# Fitting an antibody to the Preu3 carrier domain

How does a binder grip a surface that mixes exposed hydrocarbon with negative charge? On the carrier domain of Preu3, a non-reducing polyketide synthase from Preussia isomera, leucine and methionine side chains lie among acidic and polar groups. Covering the greasy parts also risks burying groups that need hydrogen-bond partners.

Target: VDYLAQVKALLHKVSDVPIDTIQKDSTLDDLGIDSLMVMEVQTEVHSEFQLTIPNKDWATLETPGKLAEYLAKTL

Starting antibody Fv: VH: QVQLQQPGAELVKPGASVKLSCKASGYTSTRYISNWVKQRPGQGLEWIGNINARTLRTNYNEKFKRKATLTVDTSSSTAYMQLSSLTSDDSAVYYCVRKSDERVHFAYWGQGTLVTVSA VL: DIVMTQAAPSVSVTPGESVSISCRSSKSLLGGGGRNSLYWFLQRPGQSPQLLIYRASNRFSGVPDRFSGSGSGTAFTLRISRVEAEDVGVYYCLQSLELPLTFGAGTKLELK

Co-folded model of the target and the binder:
């Protein structure tokens, strides 16, 4: 399973940012994803993967690449 | 039409706790995030925190971290805020706030619960 | 914490004329895609706040087009044209870029 592709699709769903502009190393700020949208992302991660990422871990997942790596490690 | 139902008033004694409710209705699909806002009489707005009913994640303004506890009842679409160790500084209107069906945050506000802390 | 400053505690306007209300942030609210994490609310006397503008310039559903938001980065303006009696109240800005979410202190609109 390609977690990076799934993460990009999830971020597009939450933010309407075009998928082709979402890069592995784009920060959430670069994508226009603010603190309220972060909660939306967390909801979608839970819906898609049945996973609630602890706050301490979430703080380090500032890019699509880092989130995808976390999912690969955790799932 | 979306409505956030809150009790109108609570009269409580200093040192006690109170649990405020906010029941959502009228959404076309489930919305999970509830924000809570405090307003002292004649004063401005302060964000207390929020809770995600799906993930149970909470975020607190540090100022309220030892005062407020946010919880949810997912079966009834009701969010709760417990205020502990009440003092006169806690006398205020407390609002619950949620997003619209179109993902516009802070779109819908409850009518607010007036908490009065009095001996 | 991001400090939101509404420098004018009140403004007075003659009915039918226009007024602008300012809000400044201690940190840029501009993110990617040109999105500013800034909201405007009106609280009429005795009522809950109501959303007027989201993401700096978008009117929420049902808000009259005489309300408009502008600005970017650290400086934002809410303009109210053809002011009516029902516009009286306190106007607040809110930033949503970072936690904790923070409001400005409010600007009270009064009629002359």

All structures and outcomes here are computed rather than measured, with each change judged by how a prediction model rates the interface. Each design modifies the template, the best sequence so far. Numbering is sequential along each chain, and antibody residues are marked heavy or light.

## Heavy T55->S / light L30->F

Problem: What comes of trimming a methyl group in CDR-H2 while adding a ring in CDR-L1?

Solution: The design ranks lower. Heavy S55 keeps the threonine's contact with target H46 and adds T52, while light position 30 has no lasting contact either way. Elsewhere, heavy R54 leaves target T43, but the light chain gains packing on L36, M37 and M39. These contacts do not explain the drop.

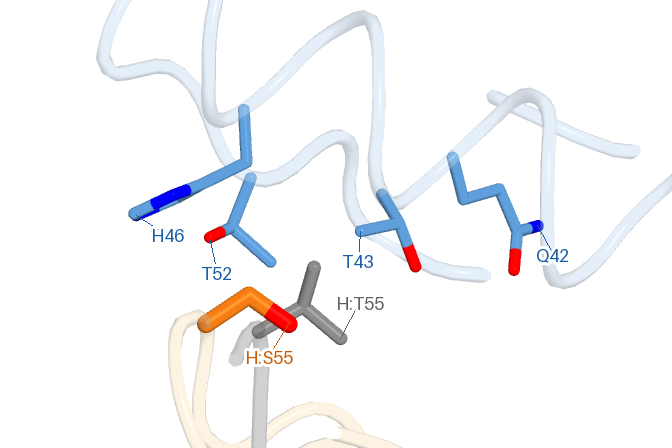
Heavy T55->S near target H46 and T52, with the old side chain gray, the new one orange and target residues blue. Throughout, dashed lines are the polar contacts of just the one model drawn; the text follows the consensus of the predictions, so the two can differ.

## Heavy R57->I

Problem: How does a branched hydrocarbon compare with arginine in CDR-H2?

Solution: It ranks higher and becomes the template. Arginine hydrogen-bonds to target Q42, N55 and the I53 backbone, whereas isoleucine simply rests against Q42 and T52. Nearby, heavy N52 gains a bond to the target M39 backbone, and heavy R54 gains one to S47. A compact side chain may let the loop settle better, outweighing the lost bonds.

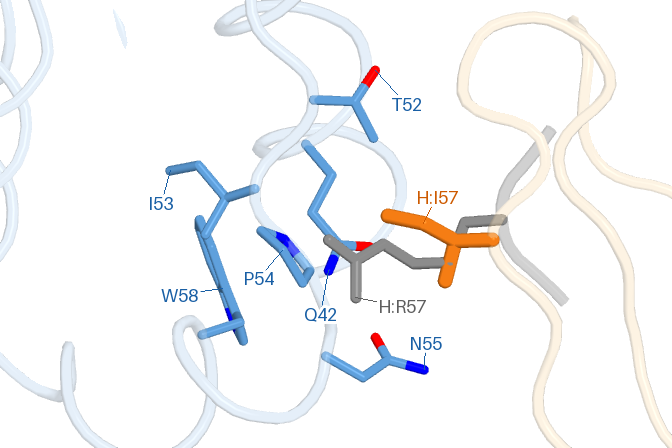
Heavy R57->I with target Q42, T52, I53 and N55.

## Heavy T55->G / heavy R103->F

Problem: What happens when CDR-H2 gives up a side chain and CDR-H3 trades a charge for a ring?

Solution: This pair ranks lower. Heavy G55 loses the contact with target H46. Heavy F103 lies against target E40 but cannot replace arginine's hydrogen bond to the K13 backbone. The bonds just gained by heavy N52 and R54 also vanish, so the cost could come from either loop.

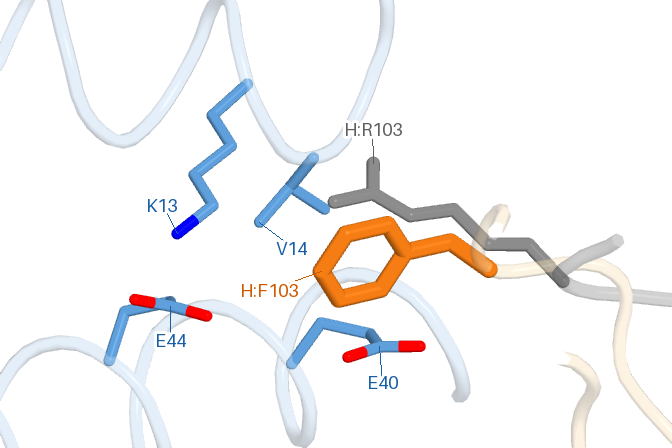
Heavy R103->F with target K13, V14, E40 and E44.

## Light S37->R / light S96->N

Problem: Can larger polar residues replace two serines, one in CDR-L1 and one in CDR-L3?

Solution: The result ranks far lower. In the template, both serines hydrogen-bond to target D34, and light S96 also engages S35 and L36. Crowding around the aspartate is plausible, but the model cannot place this antibody reliably, so the new contacts are unknown.

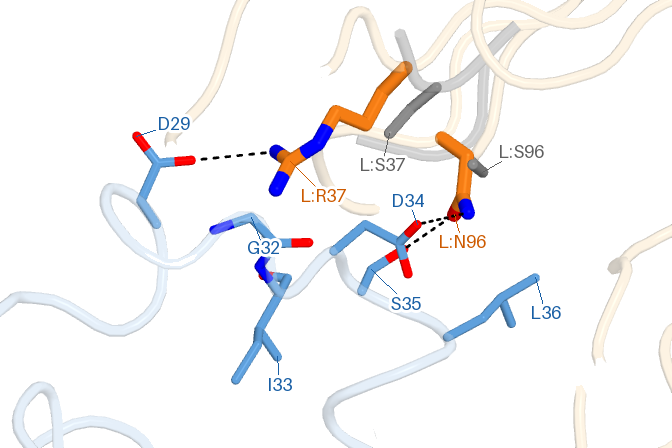
Light S96->N / light S37->R with target D34, S35 and L36.

## Heavy I33->V / light S96->N

Problem: How does that asparagine fare alongside a shorter hydrophobic residue in CDR-H1?

Solution: Again the design ranks far lower. Heavy V33 touches target M39 as isoleucine does, and light N96 still bonds to D34 and S35. However, light S37 stops packing on target D34, and heavy H105 on E40. The larger amide may disturb its neighbors, although the valine could share the blame.

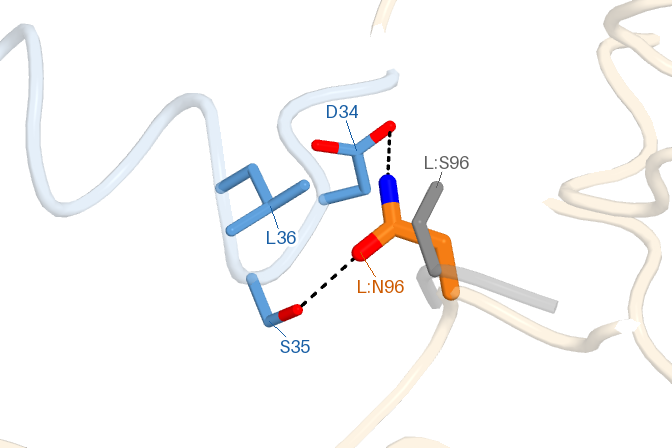
Light S96->N with target D34, S35 and L36.

## Heavy T55->R / light L101->R

Problem: Do arginines in CDR-H2 and CDR-L3 suit this acidic domain?

Solution: Together they rank far lower. Heavy T55 normally meets target H46, and light L101 meets L36, but no trustworthy complex emerges for the arginines. Putting a charge against leucine is a likely cost, though this pair cannot establish it.

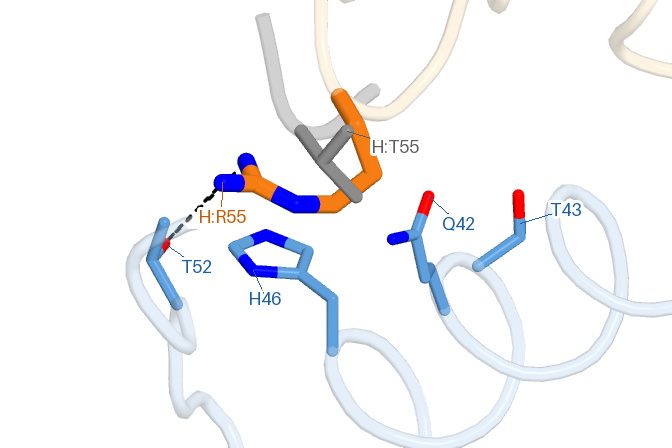
Heavy T55->R with target Q42, T43, H46 and T52.

## Heavy I57->L / light L97->F

Problem: What follows from exchanging hydrophobic residues in CDR-H2 and CDR-L3?

Solution: The ranking is about level, and the template stays. Heavy L57 covers target Q42 and T52 just as isoleucine does. Light F97 keeps the backbone-to-backbone bond with target S35, which probably depends little on the side chain.

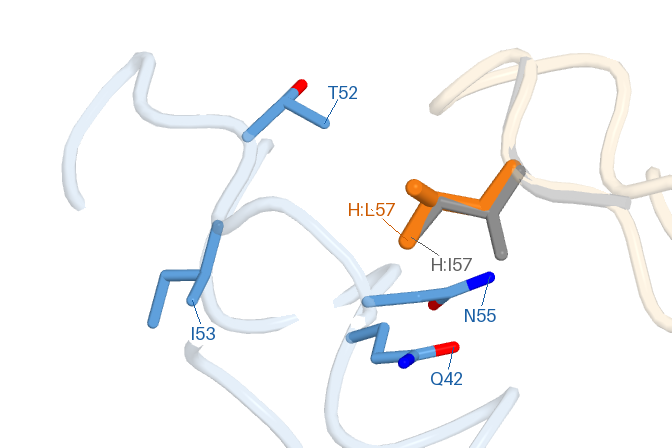
Heavy I57->L with target Q42 and T52.

## Light G32->A

Problem: What does one extra methyl group do in a glycine-rich stretch of CDR-L1?

Solution: With alanine, the design ranks lower. Glycine's backbone bonds to that of target D29, while alanine loses this link and touches D30 instead. Glycine can adopt backbone angles that other residues resist, and the bond may depend on that freedom.

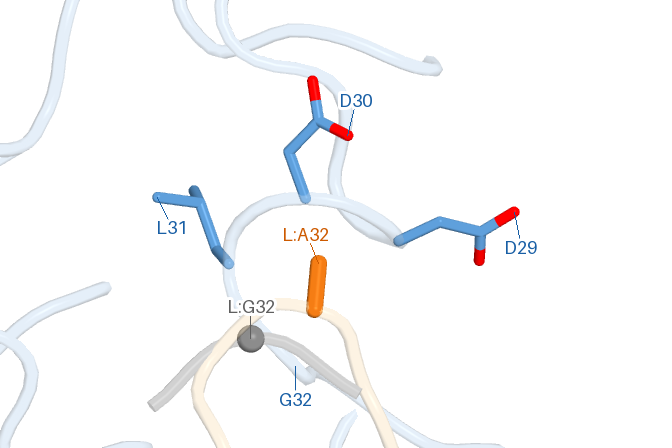
Light G32->A with target D29 and D30.

## Light S96->L

Problem: Can leucine stand in for the CDR-L3 serine?

Solution: On its own, this change ranks lower. The backbone bonds to target S35 and the contact with L36 survive, but leucine has no hydroxyl to offer D34. Light S37 also stops packing on that aspartate, as it does with asparagine here. Both small size and polarity seem to matter.

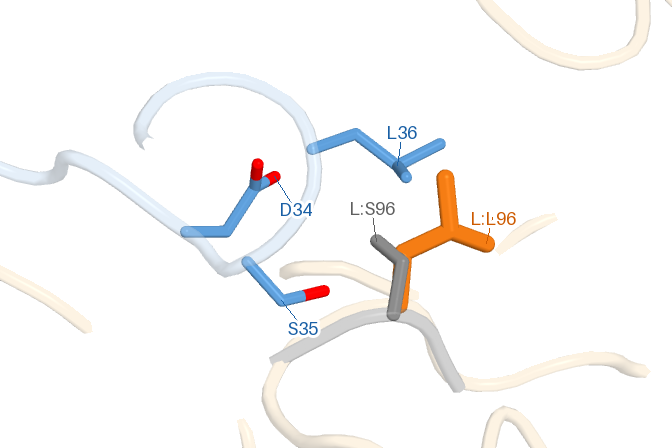
Light S96->L with target D34, S35 and L36.

## Heavy Y32->F / light S96->R

Problem: What if that serine becomes a cation while a CDR-H1 tyrosine sheds its hydroxyl?

Solution: The combination ranks lower. Light R96 forms a salt bridge with target D34 in place of serine's hydrogen bond, yet light S37 again loses its packing there. Heavy F32 also gives up tyrosine's contact with target T43. Either loss may outweigh the charge pairing.

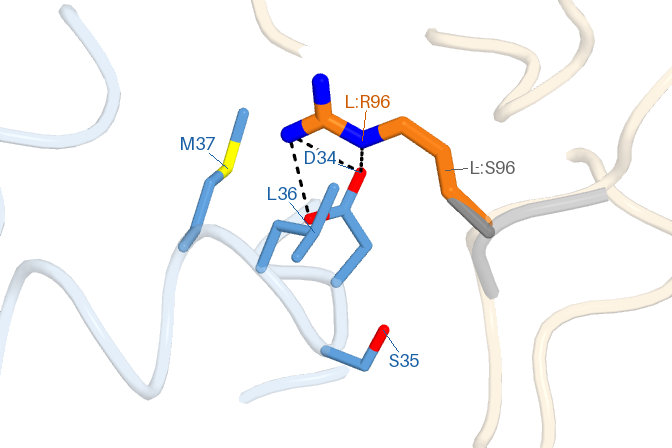
Light S96->R with target D34, S35, L36 and M37.

## Heavy I51->F

Problem: Does an aromatic ring near the start of CDR-H2 make a difference?

Solution: The design holds roughly the same rank and is not kept. Both residues only graze target M39, so the added bulk apparently contributes little to the interface.

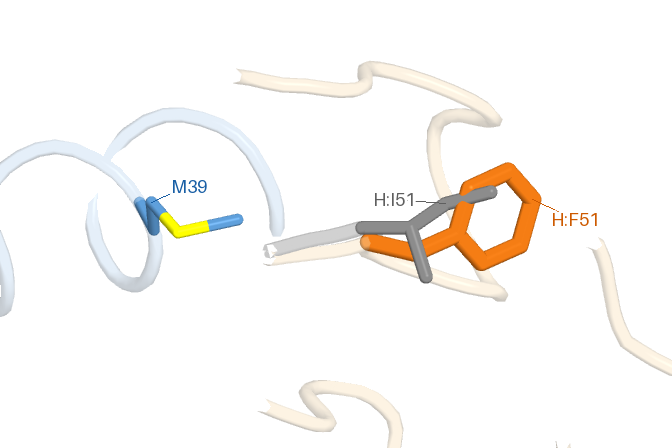
Heavy I51->F with target M39.

## Heavy I33->V / heavy N59->R

Problem: How does the CDR-H1 valine do with a longer polar side chain in CDR-H2?

Solution: These changes rank lower. Heavy R59 hydrogen-bonds to target N55, which the asparagine only brushes. Heavy V33 still meets target M39, but heavy N52 loses its bond to that residue's backbone. The fit around the methionine may loosen, through either change.

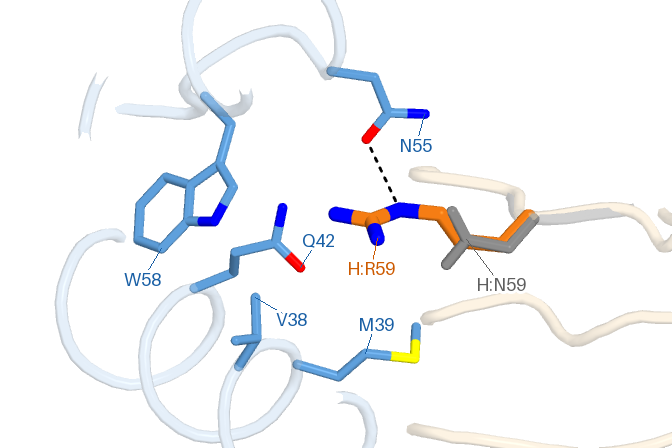
Heavy N59->R with target M39, Q42 and N55.

## Heavy R54->L / heavy K99->L

Problem: What happens when leucines replace positive charges in CDR-H2 and CDR-H3?

Solution: The pair ranks higher and is carried forward as the template. Heavy L54 keeps arginine's packing on target H46 but gives up T43 and the bond to S47. Heavy L99 has no persistent target contact, and heavy R103 takes over lysine's salt bridge to E40. Light R35 also gains a bond to the target G32 backbone. Perhaps one cation serves E40 well enough, but neither leucine can be credited alone.

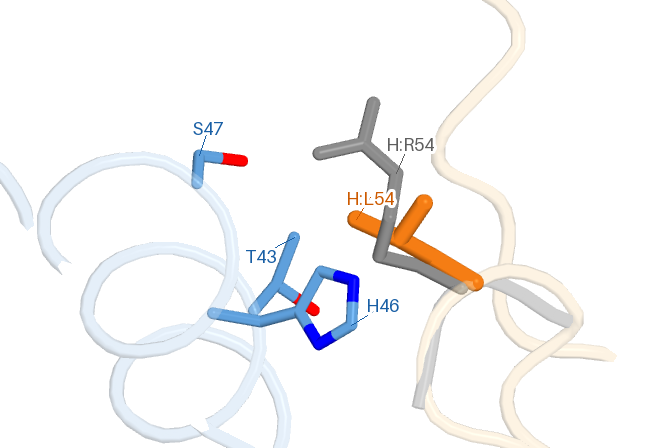
Heavy R54->L with target T43, H46 and S47.

## Heavy L54->H

Problem: How does a polar ring compare with the new CDR-H2 leucine?

Solution: It ranks about even, so leucine stays. Histidine retains the packing on target H46, hydrogen-bonds to it and reaches T43. Those extra interactions may only repay the cost of taking a polar group out of water.

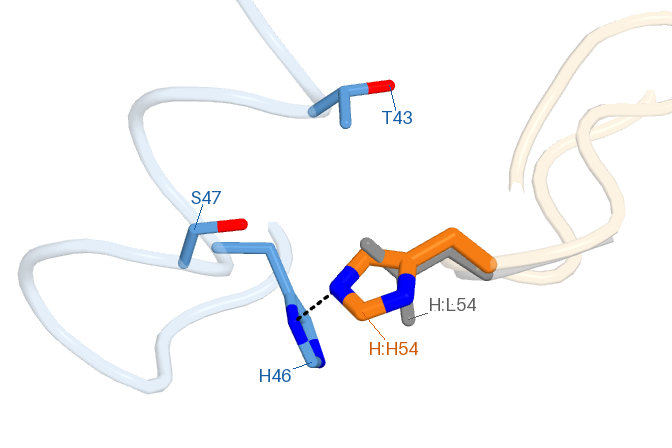
Heavy L54->H with target T43, H46 and S47.

## Heavy R103->M

Problem: Can a long, neutral side chain replace the CDR-H3 arginine?

Solution: The rank barely moves, and the template keeps arginine. Methionine still lies against target E40 but drops the salt bridge and the backbone bonds to K13 and V14. Heavy Y32 and L54 gain packing on target T43, which may compensate. The charge appears dispensable in this setting.

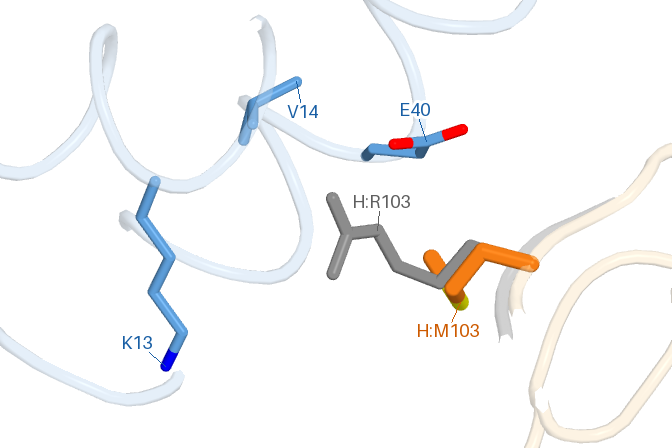
Heavy R103->M with target K13, V14 and E40.

## The resulting antibody

The best design carries heavy R54->L / heavy R57->I / heavy K99->L. It ranks far higher than the starting antibody, and its predicted interface is confident.

Final sequence: VH: QVQLQQPGAELVKPGASVKLSCKASGYTSTRYISNWVKQRPGQGLEWIGNINALTLITNYNEKFKRKATLTVDTSSSTAYMQLSSLTSDDSAVYYCVRLSDERVHFAYWGQGTLVTVSA VL: DIVMTQAAPSVSVTPGESVSISCRSSKSLLGGGGRNSLYWFLQRPGQSPQLLIYRASNRFSGVPDRFSGSGSGTAFTLRISRVEAEDVGVYYCLQSLELPLTFGAGTKLELK

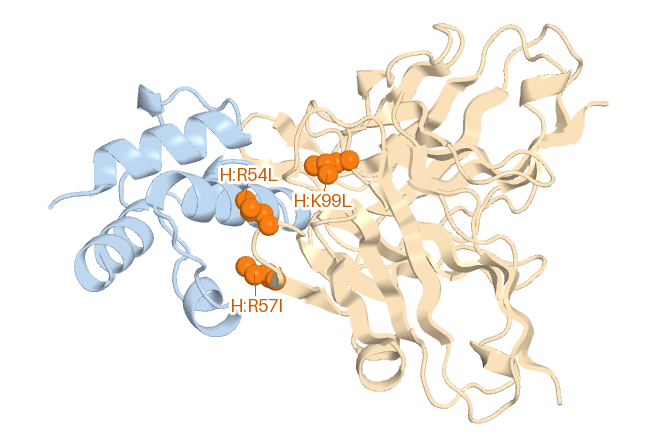
The final complex, with the target pale blue, the binder pale orange and side chains that differ from the start shown as orange spheres.

## What this target wants from a binder

The predictions favor a close fit around target D34, S35 and L36. Small hydroxyl side chains at light S37 and S96 serve the aspartate, the CDR-L3 backbone pairs with the serine, and heavy H105, heavy F106 and light L101 enclose the leucine. Nearby, light G32 lets its loop bond to the target D29 backbone.

Along the next target helix, heavy I33 and N50 cover M39, and heavy N52 bonds to T43. The model prefers isoleucine or leucine at heavy 57 against target Q42 and T52, and accepts leucine or histidine at heavy 54 beside H46. Target E40 meets heavy H105 and either arginine or methionine at heavy 103, while heavy 99 can be leucine.

The predictions argue against enlarging light S96 or G32, and against adding cations just because the target is acidic. Replacing heavy T55, heavy I33, light S37 or light L101 also calls for caution, although those changes appear only in pairs.